# Fitting a nanobody to a clostridial nucleotidyltransferase

The surface this nanobody covers is a patch of strands, edged by loops and helices, on a nucleotidyltransferase family protein from Clostridia. It offers a mixture of aromatic rings, charged side chains and exposed backbone.

Target sequence: MDRQEILNRLMAFPYDRDEYWVITGSAMVMYGIKEHAGDIDLGCSVKMADLLESDGYLYGRTKDGNRWFKVGESIEIFESWLYGSTIKMEGFRVISLNGLIEMKEKIGREKDFKDIALIKSFLKVKEELYSGDLPQTR

Starting nanobody: EVQLVESGGGLVQPGGSLTLSCAASGSSISDYILAWYRQAPGKKRELVAGINNERVTKYMDSVKGRFTISRDNAKNSVYLQMNSLRAEDTAVYYCAAFRPRPFGKDYWGQGTLVTVSS

Here is the predicted structure of the unmutated complex.
Amino acid sequence: MDRQEILNRLMAFPYDRDEYWVITGSAMVMYGIKEHAGDIDLGCSVKMADLLESDGYLYGRTKDGNRWFKVGESIEIFESWLYGSTIKMEGFRVISLNGLIEMKEKIGREKDFKDIALIKSFLKVKEELYSGDLPQTR
Amino acid sequence: EVQLVESGGGLVQPGGSLTLSCAASGSSISDYILAWYRQAPGKKRELVAGINNERVTKYMDSVKGRFTISRDNAKNSVYLQMNSLRAEDTAVYYCAAFRPRPFGKDYWGQGTLVTVSS
Repeated sequence: MDRQEILNRLMAFPYDRDEYWVITGSAMVMYGIKEHAGDIDLGCSVKMADLLESDGYLYGRTKDGNRWFKVGESIEIFESWLYGSTIKMEGFRVISLNGLIEMKEKIGREKDFKDIALIKSFLKVKEELYSGDLPQTR
Repeated sequence: EVQLVESGGGLVQPGGSLTLSCAASGSSISDYILAWYRQAPGKKRELVAGINNERVTKYMDSVKGRFTISRDNAKNSVYLQMNSLRAEDTAVYYCAAFRPRPFGKDYWGQGTLVTVSS
């Protein structure tokens, strides 16, 4: 799924946008760091997890006791899975890049460390663009 | 890694019964969500029944009261008891096992055909 396909699916997703946030590889696509993700991965509030259970979605529990849900074929949702903060993108919450680094460090696979390097490179470029030796023109 | 093998499909008359079995090998499925899906020709694959690692169950509306999902973690297996079978239950039935990413993949069996016909 590319960025526009993720956005289209989230626009059709009938839950309160303030109660969930885009994470993992899906977040990297939202930032433009990767072109494609296999699935849409979301974190959610306890309130939203309760609604998902009430709506009858299949879920399991992690060792921490948090719920995770299979929502159709392409969406997975993890109760309370967040590091750092969120930002808004196109009206949707997305895990911050620093939070995403921490999340991938906790996952700790070889490909997650490759992803961390991409995220850090993107952050460096973004900081240079916004940190302010750019001349202003009139 | 998990491999899933379904068995128990076949031809049955309307009103009849079948038991589907799904045996897992390679790793324990005790922490997985286990499910049966079905797909009829020209239709999307649909969830029939699911059972999570706390034995909470879900059924599609058209099979409630007729089908029962169960799991036996000691035998690394999941079952679907199908009673009062109807022609619309004709499909390939798939066993599935789900674990939360990023720690695992979703696993699917190859399917077993159930035909309900006179």

Residues are numbered sequentially along each chain, not by an antibody scheme. Every structure and outcome here comes from computation, not measurement. Each trial mutates the best design so far and is compared with it, and only improvements are carried forward.

## 1. N52->M

Is the N52->M variant better, worse or the same as the starting nanobody?

Result: Much worse, by prediction. In the binder's CDR2 loop, N52 hydrogen bonds to the backbone of target Y59. With methionine, the binder has no reliable placement, so a short polar side chain may be needed here.

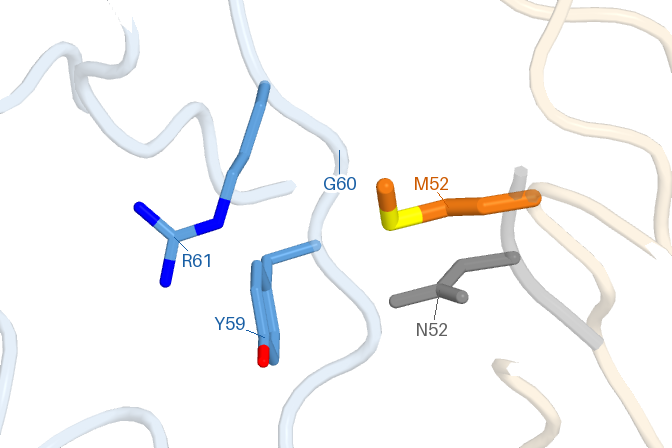
N52->M, with the old side chain in gray, the new one in orange and target Y59, G60 and R61 in blue. Each close-up shows one of several predicted models, with close polar atoms joined by dashes; some don't hold up in repeat predictions, and the text doesn't count them.

## 2. N52->E + D106->T

Is N52->E + D106->T likely to strengthen binding?

Result: No, it is predicted to weaken it greatly. The pair replaces both N52 and the CDR3 aspartate that forms a salt bridge with target K70. The resulting complex is too uncertain to interpret, and either mutation could be responsible.

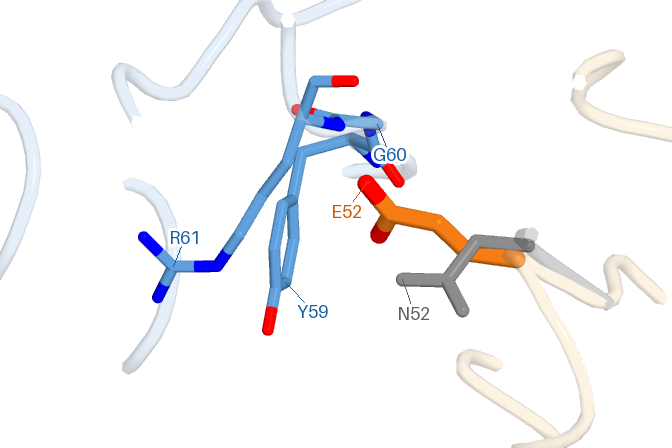
N52->E, overlaid on the earlier design's pose, with target Y59, G60 and R61.

## 3. F98->Q + R99->Q

Is F98->Q + R99->Q worth making in CDR3?

Result: Probably not; binding is predicted to fall. Binder F98 rests against target K70, while R99 only grazes target W68 and E76. No dependable arrangement emerges with the glutamines, so lost hydrophobic contact is only a possible cause.

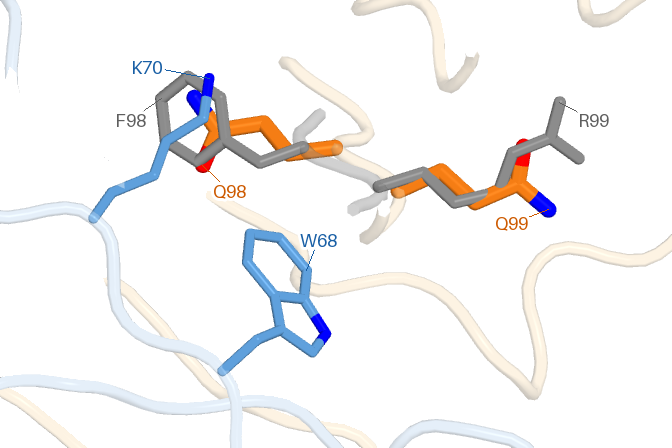
F98->Q + R99->Q beside target W68 and K70.

## 4. I33->F + P102->L

Does I33->F + P102->L leave binding better, worse or the same?

Result: About the same, as modelled. In CDR1, phenylalanine keeps the contacts of I33 with target L58, Y59 and W68 but loses G60. In CDR3, leucine at 102 trades target I107 for T24 and F78, retaining W81 and a backbone hydrogen bond to R109. Binder R101 loses its salt bridge to target E76, so gains and losses may cancel.

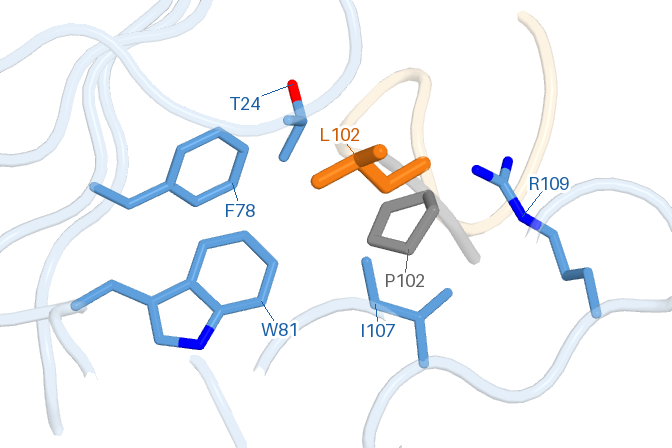
P102->L among target T24, F78, W81, I107 and R109.

## 5. P102->Q

Would P102->Q be expected to strengthen binding?

Result: Yes, a gain is predicted, and the mutation is kept. Like proline, glutamine touches target W81 and I107. It gives up the backbone bond to R109 but reaches T24 and hydrogen bonds to D41. Its length and polar tip may suit this partly polar site.

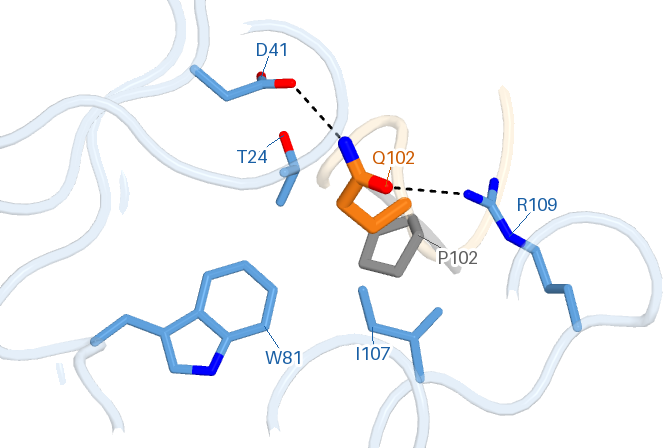
P102->Q among target T24, D41, W81, I107 and R109.

## 6. I33->F

With Q102 in place, is I33->F worthwhile?

Result: Probably not; predicted binding drops. Binder I33 lies across target L58, Y59, G60 and W68, whereas phenylalanine now meets only L58. The rigid ring seems to fit poorly in this design, although it was tolerated alongside L102.

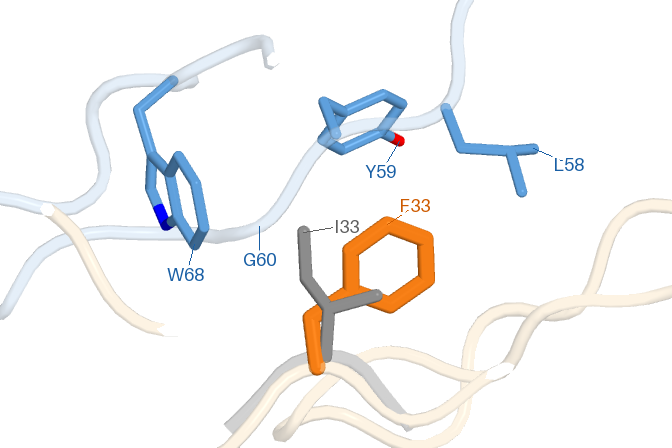
I33->F with target L58, Y59, G60 and W68.

## 7. F98->W + D106->S

How does F98->W + D106->S compare with the best design so far?

Result: It is predicted to be far worse. Tryptophan at 98 leaves target K70 for L58 and W68, and serine at 106 loses the salt bridge to K70 without finding another partner. Releasing that lysine is a plausible cause, though the mutations cannot be judged separately.

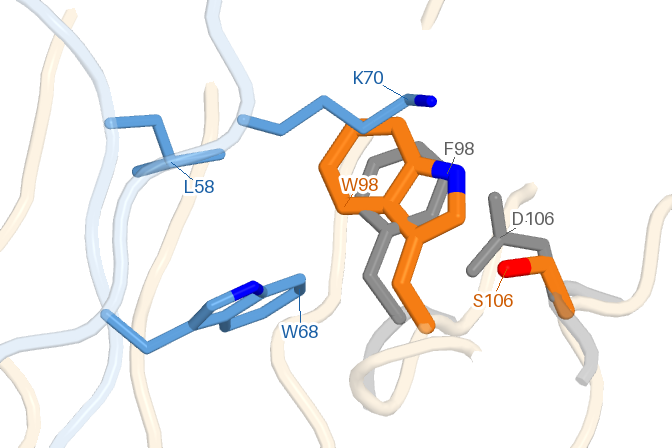
F98->W + D106->S with target L58, W68 and K70.

## 8. I33->V

Is I33->V likely to tighten binding?

Result: No, the prediction is neutral. The smaller valine holds on to target L58 and W68 but loses Y59 and G60, and binder Q102 loses its hydrogen bond to target D41. Those contacts appear dispensable here.

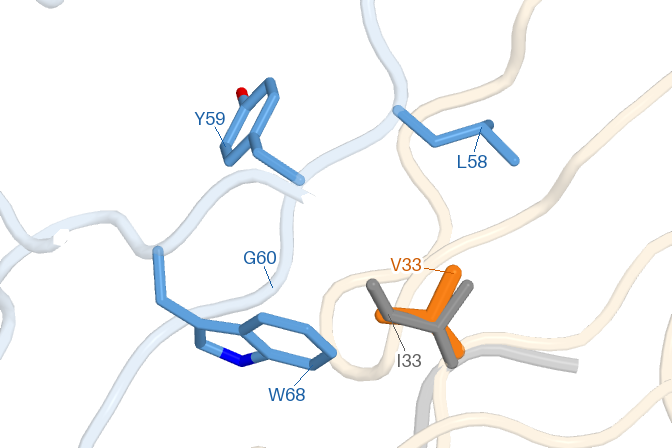
I33->V beside target L58, Y59, G60 and W68.

## 9. N52->V + Q102->Y

Consider N52->V + Q102->Y: is it worth it?

Result: Probably not; a steep fall in binding is predicted. Valine cannot make the side-chain hydrogen bond from N52 to target Y59, and tyrosine adds bulk where Q102 meets target T24, W81 and I107. Either could hurt, but the binder's position is too uncertain to tell.

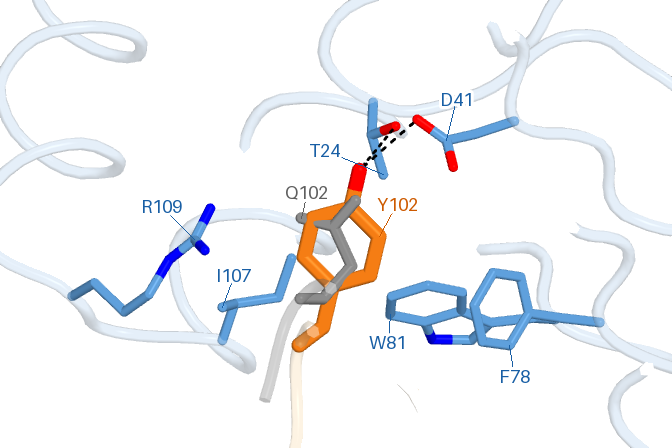
Q102->Y with target T24, D41, F78, W81, I107 and R109.

## 10. F98->Y + P100->L

Is F98->Y + P100->L better, worse or the same for binding?

Result: Much worse in the prediction, with no trustworthy binding geometry. Tyrosine adds a hydroxyl to the ring beside target K70, while leucine replaces a proline seated against target W68 and F78. Losing that proline may loosen CDR3, but this trial does not isolate it.

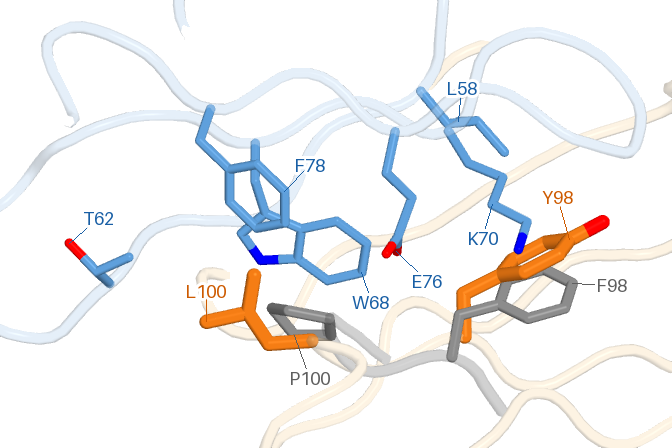
F98->Y + P100->L with target L58, T62, W68, K70, E76 and F78.

## 11. I33->L + Q102->I

Should I33->L + Q102->I strengthen binding?

Result: Yes, predicted binding improves, and both mutations are carried forward. Binder L33 keeps target L58, Y59 and W68 but loses G60. Binder I102 keeps target W81 and gives up T24, I107 and the bond to D41. These reduced contacts do not explain the gain.

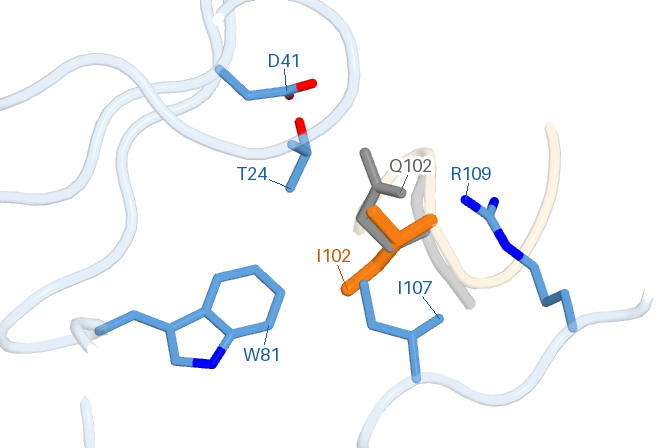
Q102->I with target T24, D41, W81, I107 and R109.

## 12. N53->Q + F98->L

Would N53->Q + F98->L be worth adding?

Result: Probably, yes. A gain is predicted, and both join the best design so far. In CDR2, glutamine preserves the hydrogen bond from position 53 to the backbone of target R61. Leucine takes over the contact with target K70, and binder I102 now also reaches target F78. A subtly better fit is possible, with neither mutation individually credited.

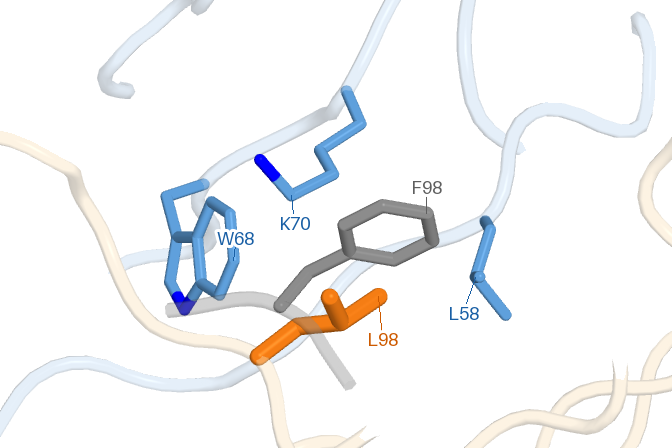
F98->L beside target L58, W68 and K70.

## 13. Q53->L + R101->G

Where does Q53->L + R101->G stand against the best design so far?

Result: Far below it in computed binding. Leucine loses the hydrogen bond to target R61. Glycine retains a backbone bond to target E76 but lacks arginine's salt bridge to D39, its bond to the E73 backbone and its side-chain contact with E76. Stripping polar contacts from both loops probably accounts for the drop.

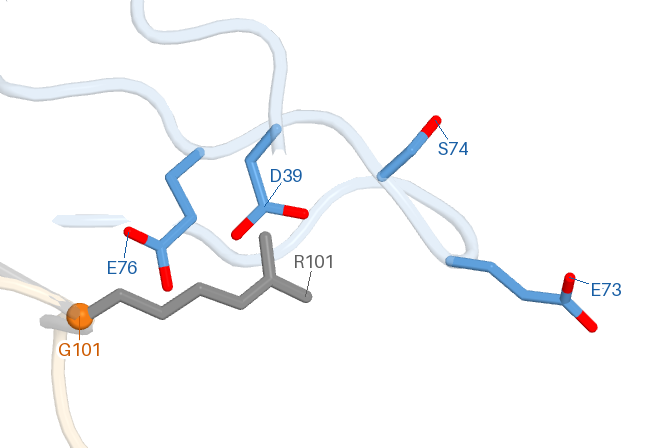
R101->G with target D39, E73, S74 and E76.

## 14. F103->V

Is stronger binding likely with F103->V?

Result: No, it is predicted to be neutral. Neither side chain at this CDR3 position makes lasting contact with the target. Nearby contacts shift, including loss of the backbone bond from binder I102 to target R109, at little apparent cost. F103 stays.

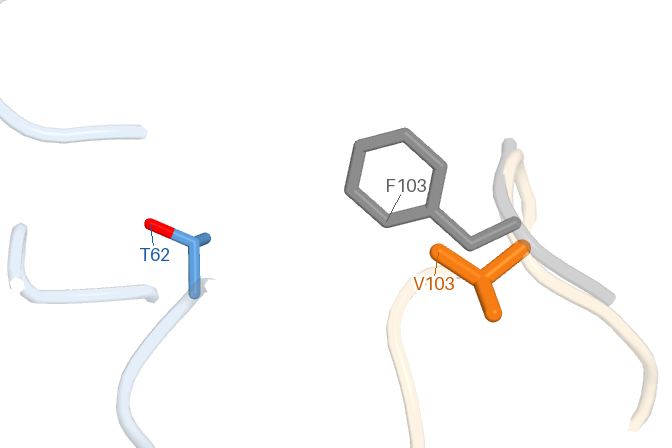
F103->V near target T62.

## 15. K105->P

Is K105->P a worthwhile mutation?

Result: Not for binding; no change is expected, so K105 stays. Neither lysine nor proline engages the target steadily from this part of CDR3. Binder K58 gains a hydrogen bond to the backbone of target G56, and binder I102 reaches target I107, without evident benefit.

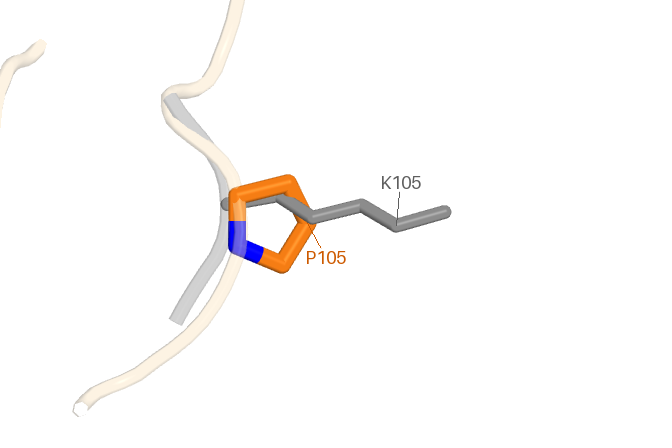
K105->P, with no target residue close enough to draw.

## 16. P100->V

Is the P100->V variant better, worse or the same?

Result: Far worse, by prediction. Valine still touches target W68 and F78, and binder R101 even gains a salt bridge to target D41, so the contacts do not explain the loss. Proline's ring may hold CDR3 in a favorable shape.

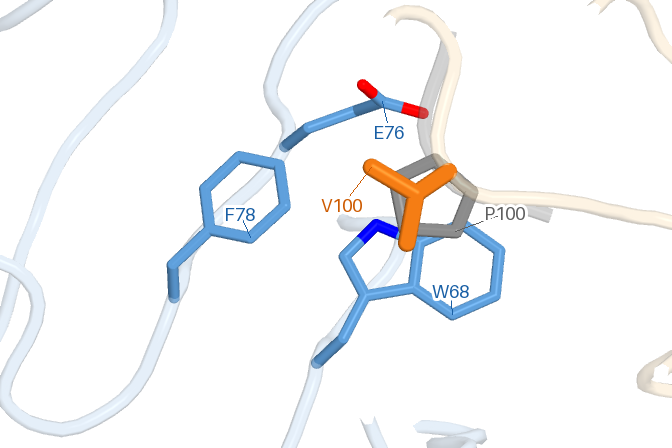
P100->V with target W68, E76 and F78.

## The best design and its lessons

The best design overall comes from trial 12 and carries I33->L + N53->Q + F98->L + P102->I. Its predicted binding is far better than that of the start, and its interface is modelled with moderate confidence.

Final sequence: EVQLVESGGGLVQPGGSLTLSCAASGSSISDYLLAWYRQAPGKKRELVAGINQERVTKYMDSVKGRFTISRDNAKNSVYLQMNSLRAEDTAVYYCAALRPRIFGKDYWGQGTLVTVSS

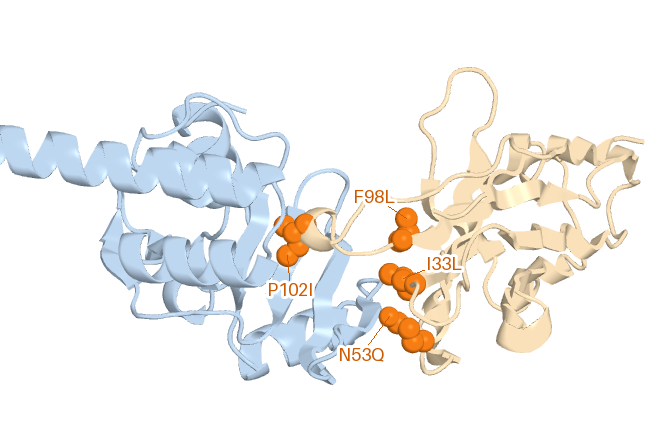
The final complex, with the target in pale blue, the binder in pale orange and side chains that differ from the start as orange spheres.

In CDR2, the predictions favor amide side chains, N52 and Q53, that hydrogen bond to the target backbone at Y59 and R61. Beside them, binder E54 pairs with target R61, while binder L47, V56 and K58 cover the stretch around target L58 and Y59; these supporting positions are untested. At binder position 33, an aliphatic side chain suits target L58 and W68.

In CDR3, the favored arrangement puts L98 and D106 against target K70, P100 against target W68 and F78, and the positive R101 by target D39 and E76. Of these, only P100 is tested alone. Position 102, beside target W81, accepts polar or aliphatic side chains, and the mutations tried at 103 and 105 make little difference.

The predictions argue most directly against replacing N52 or P100, and against phenylalanine at 33. From paired mutations only, they also discourage larger or more polar residues at 98, a nonpolar residue at 53, and removing the charges at 101 and 106.